The binder, a nanobody, covers a face of its target where two helices and nearby loops come together: greasy in the middle, charged and polar around the edge. The target is a response regulator from an unclassified Brevundimonas, one of a family of bacterial signaling proteins usually switched by phosphorylation of an aspartate. Take every statement about binding here as a prediction drawn from modeled structures; nothing has been measured.

Target sequence: MASIVIVDDDPTVRLIATEMLRDCDHAIVEACDGDEALKLVRSMHIDLVVLDMLMPNKDGLETIIEIRNLRPSIRILAISSGGRTGADLLLRTAMAFGADATLAKPLRVDTFAGSVDRLLSIPARRMGAASTG

Starting binder, the first baseline: EVQLVESGGGQVETGGSLRLSCQASGSTSSIEVVAWFRQRPGKEREFVATILFEIGYITYGSSVKGRFTISRDNAKSTVYLQMNSLKPEDTAVYYCYALLTRGNSWGQGTQVTVSS

The two are predicted to dock like this:
């Protein structure tokens, strides 16, 4: 049993991601941008954030950085649409700044559910891991 | 290999400005991202600003947004951090970081001290 936040400005992506995890015994909460996600992180226990990188208001990279400052133990799966060279760079940057894994959209059930399970089975992160040199 | 050297640090009064430079040398064509981090006394390193070269994406840490500006001079292989409206809380060692095609590199750091 884990608490997972799905963060994406596209409600269809949030629905699909939630459905891909329906056979898992997890509590799923949705957020439409990084500001909503951070409010949830502050107000409740969260084990994993599934985080879209390109969102209005507060984007994914800024959100990763703030999550690592607030609750460094939360696992982060960064997601982004493929199709341009810059999408790959954004996901690699997400890893460098604190994401634990990345996936390109569109999500596939096997890889998405597998990544969620893998991330939930590893030890929680200590503060500052992504920002140390 | 890429080497990064920060400069432009020093002491300034509250409300003042400084411009930091991060000069890259070596295999500079492999640099894909440059970021500034800082380490305040007794704190872990924290993110300040980043620029992703290929796509021009820029973002800032919340404590510096609106006061600091990151920019790039491609011809000089240099990234700048313009720091305005400085506060005592900005006192830190500022580090330049580069994400490369393979691997990464850190600079040695430059001290910024903001006096009351």
């Amino acid at each position: 049993m884990a608490s997972i936040v799905i963060v994406d400005d596209d409600p269809t992506v949030r629905l699909i991601a939630t459905e891909m995890l329906r056979d898992c015994d997890h509590a799923i909460v949705e957020a439409c941008d990084g500001d909503e996600a951070l409010k949830l992180v502050r107000s409740m226990h969260i084990d994993l954030v599934v985080l879209d990188m390109l969102m209005p208001n507060k984007d994914g990279l800024e959100t990763i950085i703030e999550i690592r400052n607030l609750r460094p133990s939360i696992r982060i799966l960064a997601i982004s649409s493929g199709g341009r060279t810059g999408a790959d760079l954004l996901l690699r940057t997400a890893m460098a700044f604190g994401a634990d894994a990345t996936l390109a959209k569109p999500l596939r059930v096997d890889t998405f559910a597998g990544s969620v399970d893998r991330l939930l089975s590893i030890p929680a992160r200590r503060m500052g891991a992504a920002s140390t040199g | 290999e890429v080497q990064l050297v920060e400069s432009g640090g020093g002491q300034v009064e509250t409300g003042g400005s400084l411009r930091l430079s991060c000069q890259a040398s070596g295999s500079t064509s492999s640099i894909e991202v440059v970021a500034w981090f800082r380490q305040r006394p007794g704190k872990e390193r924290e993110f300040v600003a980043t620029i992703l070269f290929e796509i021009g994406y820029i973002t800032y840490g919340s404590s510096v947004k609106g006061r600091f500006t990151i920019s790039r001079d491609n011809a000089k292989s240099t990234v700048y951090l313009q720091m305005n409206s400085l506060k005592p809380e900005d006192t830190a060692v500022y580090y330049c970081y580069a994400l490369l095609t393979r691997g990464n590199s850190w600079g040695q750091g430059t001290q910024v001290t903001v006096s009351s």

Numbering runs sequentially along each chain, so it does not follow an antibody scheme. In the starting model, the greasy center of the target includes Leu61, Ile65, Leu89, Leu90, Ala96 and Phe97. Binder Ala35, Phe37, Phe47, Thr50 and Tyr97 all pack against target Phe97, while binder Leu52 reaches target Leu89, Leu90 and Thr93. Around the edge, binder Glu32 forms a salt bridge with target Arg92, binder Tyr57 hydrogen-bonds to target Asp59, and binder Lys65 pairs with target Glu62 while sitting close to the like-charged target Lys58.

Each variant below is built on the current baseline. A variant predicted to bind better becomes the new baseline; otherwise its mutations are dropped.

## T59L and L99H

Two mutations arrive together. Binder Thr59, in CDR2, packs on target Leu61, and binder Leu99, in CDR3, packs on target Ala96. T59L makes the first position greasier; L99H makes the second more polar.

Variant T59L, L99H -> predicted affinity loss, and a large one. The baseline stays. Neither new side chain settles into a position the model can be trusted on. Swapping a greasy leucine for a polar histidine beside Ala96 may contribute, but the pair cannot be separated.

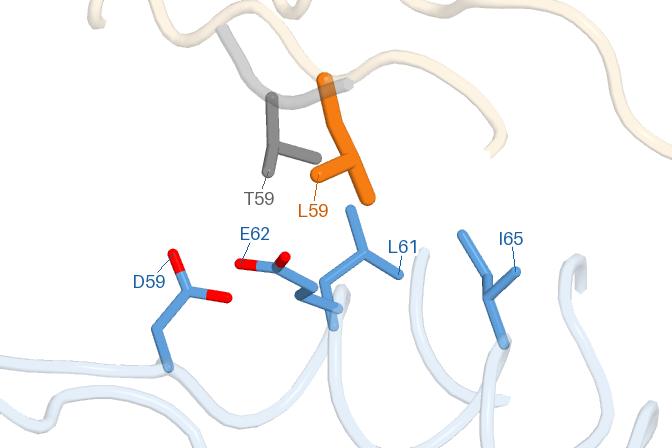
With the old side chain in gray, the new one in orange and the target in blue, T59L is shown near target Asp59, Leu61, Glu62 and Ile65. The close-ups each come from a single predicted structure, whose polar contacts are dashed; the discussion ignores those that don't recur across predictions.

## E32S

Binder Glu32 sits in CDR1, where it packs on target Leu89 and forms the salt bridge with target Arg92. E32S replaces it with a small, uncharged side chain.

Here's what E32S does to this binder: it lowers predicted affinity, so the baseline stays. Ser32 makes only slight contact with target Leu89 and Arg92. Binder Leu99 also loses its packing on target Ala96, while binder Glu44 picks up target Met127. The likely reason is charge: serine cannot balance the positive arginine.

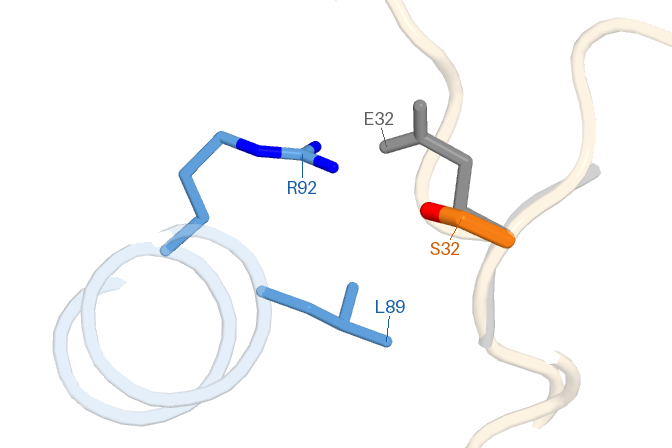
E32S is shown with target Leu89 and Arg92.

## I55V and T59K

Both mutations fall in CDR2. Binder Ile55 packs on target Gly86, and I55V trims it slightly. Binder Thr59 packs on target Leu61, and T59K gives it a long, positively charged side chain.

With I55V and T59K installed, the molecule is predicted to prove an inferior binder, and the baseline stays. The model is unsure where either new side chain goes, so the contacts do not explain the loss or show which mutation matters more.

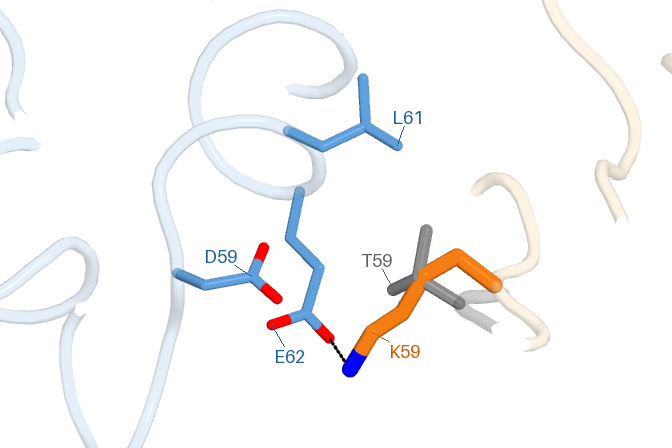
T59K is shown with target Asp59, Leu61 and Glu62.

## T28V and Y57F

Binder Thr28, in CDR1, has no steady contact with the target; T28V makes it greasier. Binder Tyr57, in CDR2, packs on target Asp59 and hydrogen-bonds to it. Y57F keeps the aromatic ring but removes the hydroxyl.

Variant T28V, Y57F -> predicted affinity gain. Both mutations carry forward into the baseline. Phe57 gives up the hydrogen bond but packs on target Leu54, Asp59, Leu61 and Leu90. Val28 still has no steady contact, and binder Trp106 lets go of target Thr132. An aromatic ring suits this leucine-rich patch, which may help, though the pairing leaves the credit unassigned.

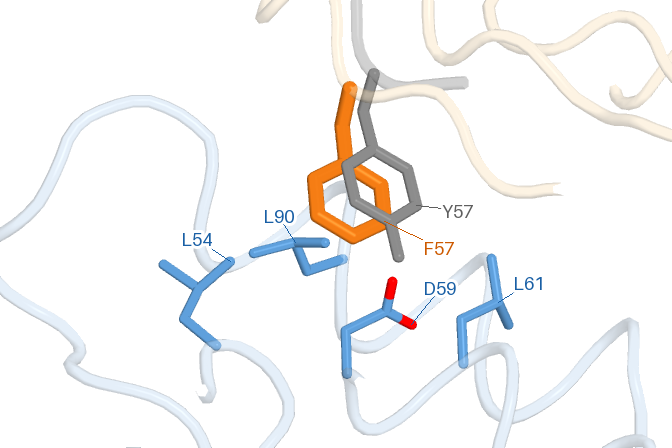
Y57F is shown with target Leu54, Asp59, Leu61 and Leu90.

## L52W and L100Y

Binder Leu52, in CDR2, packs on target Leu89, Leu90 and Thr93. Binder Leu100, in CDR3, hydrogen-bonds to target Arg92 through its backbone. L52W and L100Y both bring in larger aromatic side chains.

Here's what L52W and L100Y do to this binder: together they lower predicted affinity by a large margin. The baseline stays. Neither aromatic is placed reliably. Tryptophan is much bulkier than leucine, so crowding at position 52 is a reasonable suspicion, but L100Y could share the blame.

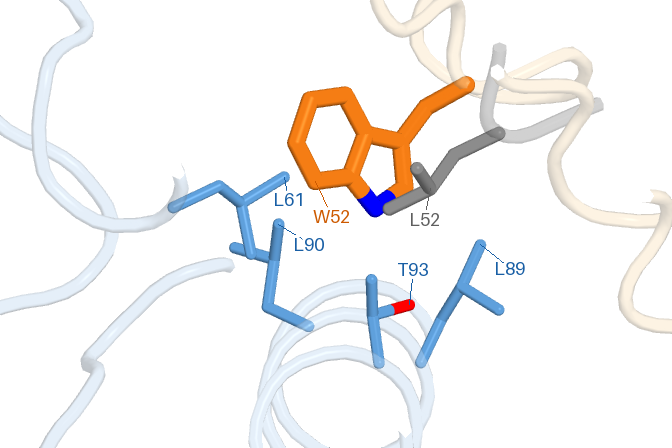
L52W is shown with target Leu61, Leu89, Leu90 and Thr93.

## E32Y and F57P

E32Y replaces the CDR1 glutamate that pairs with target Arg92. F57P replaces the CDR2 phenylalanine that packs on target Leu54, Asp59, Leu61 and Leu90.

With E32Y and F57P installed, the molecule is predicted to prove a far inferior binder, and the baseline stays. The model gives no dependable placement for either residue. The variant removes a negative charge facing an arginine and an aromatic ring facing leucines; either loss, or both, could be responsible.

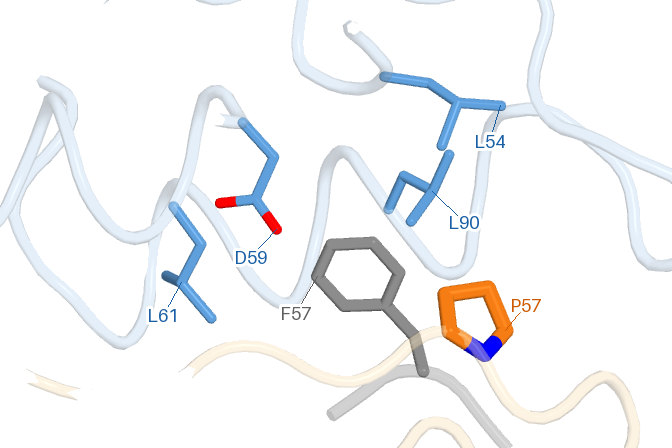
F57P is shown with target Leu54, Asp59, Leu61 and Leu90.

## T59S

Binder Thr59 now hydrogen-bonds to target Asp59 as well as packing on target Leu61. T59S, tried alone, keeps the hydroxyl and drops a methyl group.

Variant T59S -> predicted affinity gain. The mutation joins the baseline. Ser59 keeps its hydrogen bond to target Asp59 but gives up the packing on Leu61, while binder Ser62 gains a hydrogen bond to target Glu66. A small polar side chain evidently suits the model here, though these contacts do not fully explain why it should beat threonine.

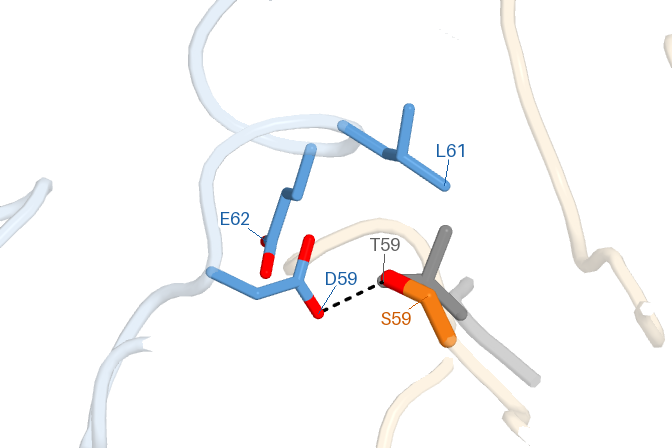
T59S is shown with target Asp59, Leu61 and Glu62.

## L52T

Binder Leu52 still packs on target Leu89, Leu90 and Thr93. L52T, also a lone mutation, puts a smaller and more polar side chain at this CDR2 position.

Here's what L52T does to this binder: it lowers predicted affinity by a large margin. The baseline stays, and Thr52 has no reliable placement. Threonine offers less greasy surface to the two target leucines, which is the likely reason.

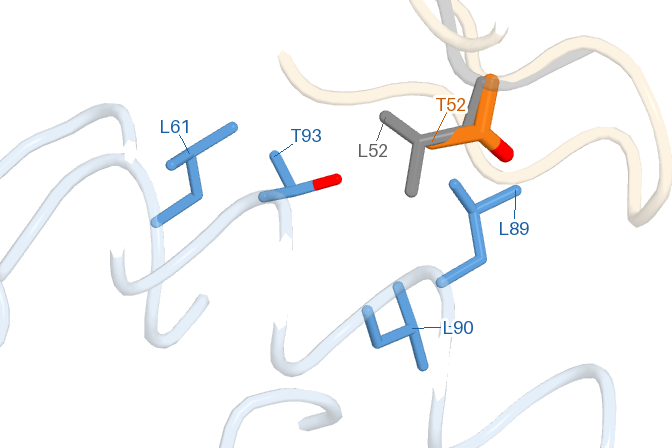
L52T is shown with target Leu61, Leu89, Leu90 and Thr93.

## V33I and L99I

Binder Val33, in CDR1, packs on target Leu89. Binder Leu99, in CDR3, packs on target Arg92 and Ala96. V33I adds a little bulk, while L99I keeps the size and greasiness but moves the branch in the side chain.

With V33I and L99I installed, the molecule is predicted to prove a far inferior binder, so the baseline stays. Ile33 packs on target Leu89 and Thr93, but Ile99 only grazes Ala96. Binder Phe57 loses Leu61, and the backbone hydrogen bond from binder Thr101 to target Arg92 disappears. Side-chain shape at position 99 may matter as well as greasiness, though V33I clouds the comparison.

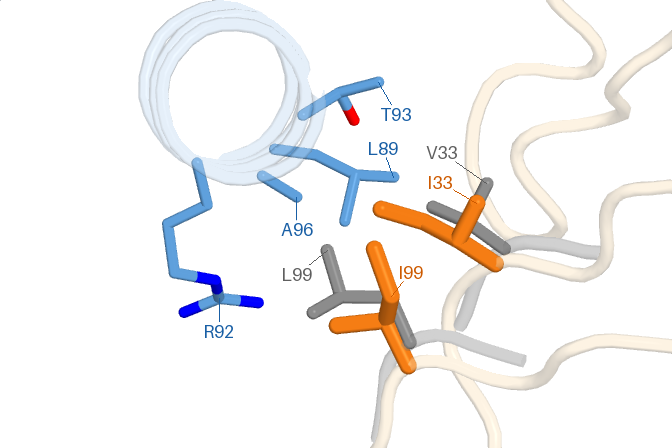
V33I and L99I are shown with target Leu89, Arg92, Thr93 and Ala96.

## T50S and L100F

Binder Thr50, in CDR2, packs on target Phe97; T50S shortens it. Binder Leu100 contributes its backbone hydrogen bond to target Arg92; L100F changes the side chain to an aromatic one.

Variant T50S, L100F -> predicted affinity loss. The baseline stays. Ser50 has only faint contact with target Leu61 and Phe97. Phe100 keeps the backbone hydrogen bond, but Ser62 loses its bond to target Glu66. Losing a methyl group beside greasy Phe97 is one plausible cause, with L100F not ruled out.

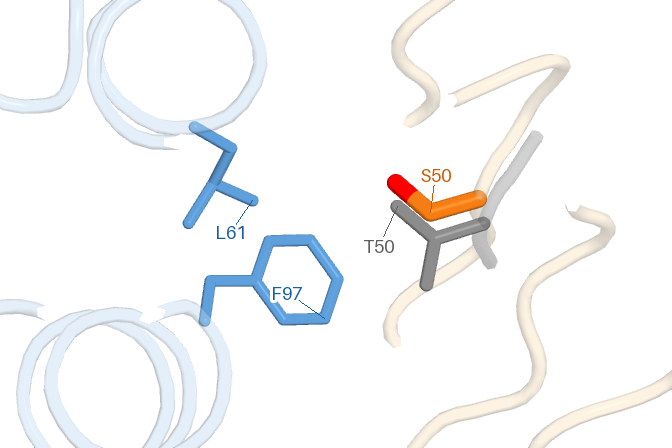
T50S is shown with target Leu61 and Phe97.

## E54K

Binder Glu54, in CDR2, has only slight contact with target Thr85 and Leu89. E54K reverses its charge.

Here's what E54K does to this binder: it leaves predicted affinity about the same. With no gain, the baseline stays. Lys54 still makes slight contact with Leu89, and the hydrogen bond from binder Ser62 to target Glu66 is lost. A side chain this loosely engaged probably has little influence, whatever its charge.

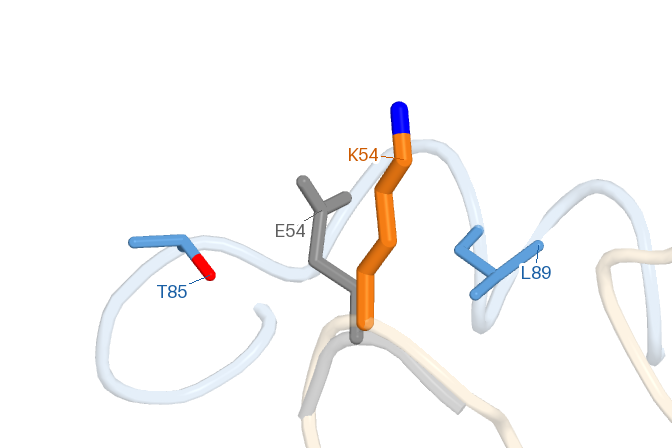
E54K is shown with target Thr85 and Leu89.

## T50W and F57N

T50W puts a large aromatic where binder Thr50 packs on target Phe97. F57N puts a small polar side chain where binder Phe57 packs on target Leu54, Asp59, Leu61 and Leu90.

With T50W and F57N installed, the molecule is predicted to prove a far inferior binder. The baseline stays, and neither replacement is placed with confidence. Asparagine lacks the greasy ring that faced the leucines, while tryptophan may be too large for its spot; the result does not separate the two.

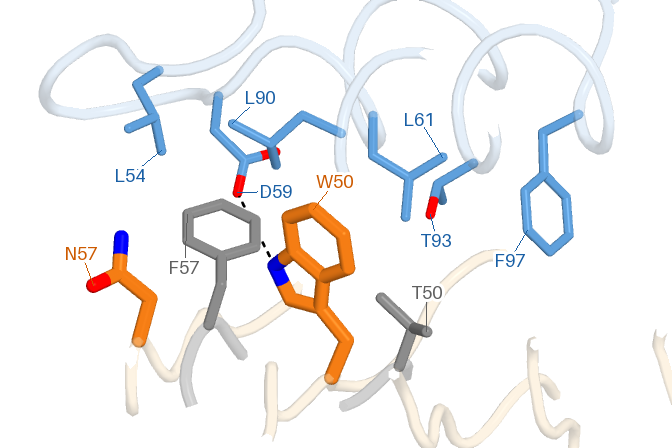
T50W and F57N are shown with target Leu54, Asp59, Leu61, Leu90, Thr93 and Phe97.

## A35S and L99R

Binder Ala35, in CDR1, lightly touches target Phe97, and A35S adds a hydroxyl. Binder Leu99 packs on target Arg92 and Ala96, and L99R gives it a positive charge.

Variant A35S, L99R -> predicted affinity loss, again large. The baseline stays. Arg99 packs on and hydrogen-bonds to target Thr93 but sits close to the like-charged Arg92. Ser35 still touches Phe97 lightly. Binder Ser59 gains packing on Leu61, but Val33 loses Leu89, Thr50 loses Phe97, and Leu100 loses its backbone bond to Arg92. Charge repulsion is a likely contributor.

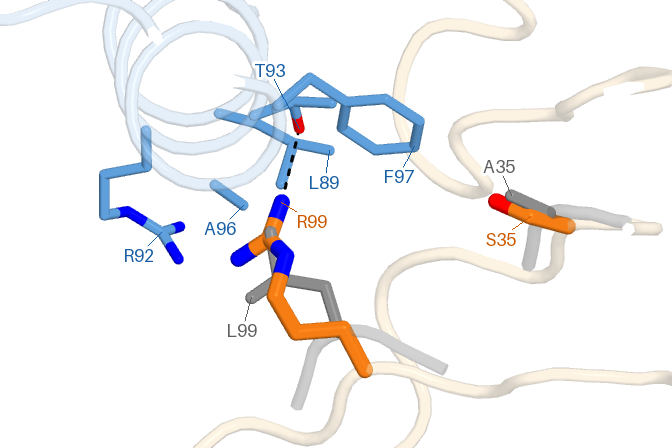
L99R and A35S are shown with target Leu89, Arg92, Thr93, Ala96 and Phe97.

## L99F

This time position 99 changes alone. L99F replaces the leucine packed on target Arg92 and Ala96 with a larger, aromatic, still greasy side chain.

Here's what L99F does to this binder: it lowers predicted affinity by a large margin, and the baseline stays. Phe99 still packs on Arg92 but no longer on Ala96, and the backbone hydrogen bonds from binder Leu100 and Thr101 to Arg92 both vanish. The extra size probably disturbs the fit of the loop.

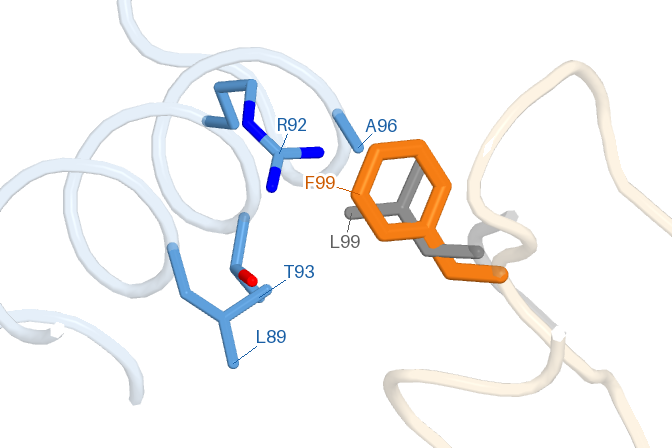
L99F is shown with target Leu89, Arg92, Thr93 and Ala96.

## V33T and F57Y

Binder Val33 packs on target Leu89; V33T makes it polar at a similar size. Binder Phe57 packs on target Leu54, Asp59, Leu61 and Leu90; F57Y restores the hydroxyl of the starting design.

With V33T and F57Y installed, the molecule is predicted to prove a superior binder, and both mutations enter the baseline. Thr33 hydrogen-bonds to target Thr93. Tyr57 hydrogen-bonds to Asp59 while packing on Leu54, Leu61 and Leu90. Elsewhere, binder Ala35 packs on Phe97, Glu44 on Asn69 and Leu99 on Thr93, while Thr50, Ser62 and Lys65 lose their contacts with Phe97, Glu66 and Glu62. The two added hydroxyls each find a polar partner, a likely but unseparated benefit.

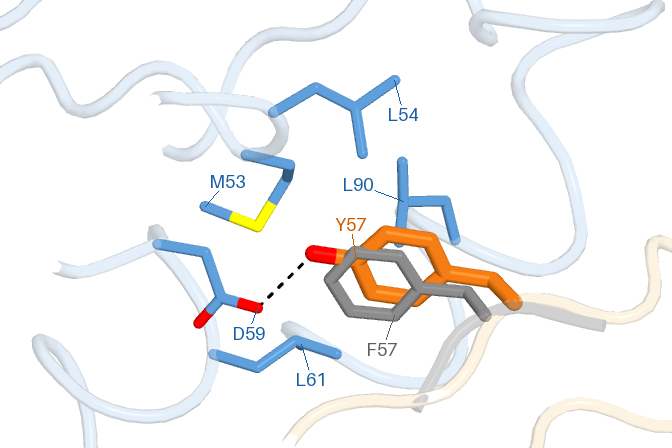
F57Y is shown with target Met53, Leu54, Asp59, Leu61 and Leu90.

## I55V and T101Y

Binder Ile55, in CDR2, now has no steady target contact, and I55V trims it. Binder Thr101, in CDR3, hydrogen-bonds to target Arg92 through its backbone, and T101Y enlarges its side chain.

Variant I55V, T101Y -> predicted affinity loss. The baseline stays. Val55 packs on target Gly86 and Tyr101 keeps the backbone hydrogen bond, so the listed contacts do not account for the decline.

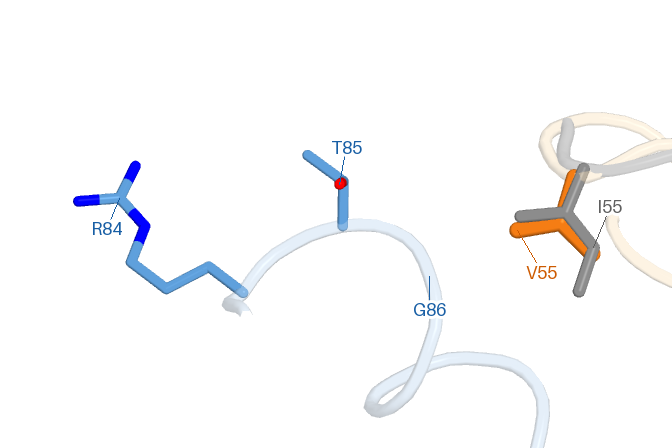
I55V is shown with target Arg84, Thr85 and Gly86.

## The final design

The last baseline is the overall best. It differs from the start by T28V, V33T and T59S, with position 57 back to tyrosine, and its predicted affinity is far better than the starting design's.

Final binder: EVQLVESGGGQVETGGSLRLSCQASGSVSSIETVAWFRQRPGKEREFVATILFEIGYISYGSSVKGRFTISRDNAKSTVYLQMNSLKPEDTAVYYCYALLTRGNSWGQGTQVTVSS

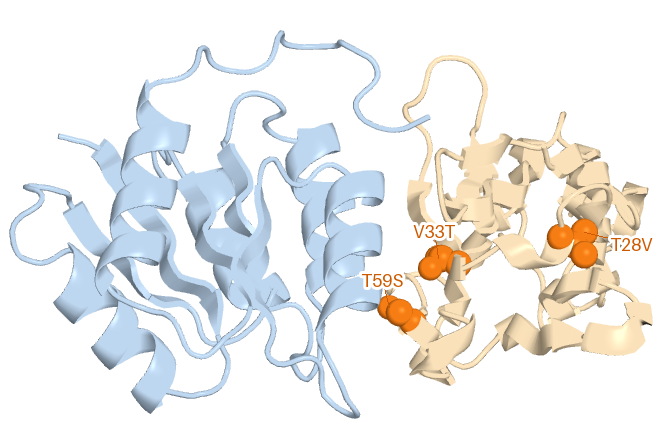
The whole final complex shows the target in pale blue and the binder in pale orange, with side chains that differ from the start as orange spheres.

## What this target wants from a binder

The predictions favor a greasy core with well-placed polar contacts around it. At binder position 52, leucine meets target Leu89, Leu90 and Thr93; threonine alone is costly, and tryptophan fails in a pair. Position 99 also favors leucine, against target Arg92, Thr93 and Ala96. Phenylalanine alone is costly there, and histidine, isoleucine and arginine all appear in pairs with large predicted losses.

Position 57 favors an aromatic ring over target Leu54, Leu61 and Leu90. Tyrosine adds a hydrogen bond to Asp59, but whether its hydroxyl beats phenylalanine remains open, since both swaps came with partners. Proline and asparagine appear only in much weaker pairs.

Around the edge, position 32 favors a negative charge facing target Arg92, as the lone serine change suggests. Position 59 favors a small hydroxyl side chain near target Asp59, with serine predicted to beat threonine. Threonine at 33 looks promising beside target Thr93, though it was never tested alone. Threonine at 50 remains the safer choice, because serine and tryptophan both appear in losing pairs.

Binder residues 100 and 101 reach Arg92 through their backbones, so changes there or nearby are best judged by whether the loop keeps its shape. Position 54 looks tolerant of a charge swap. The main things to avoid are polar or oversized replacements in the greasy core, and positive charge beside Arg92.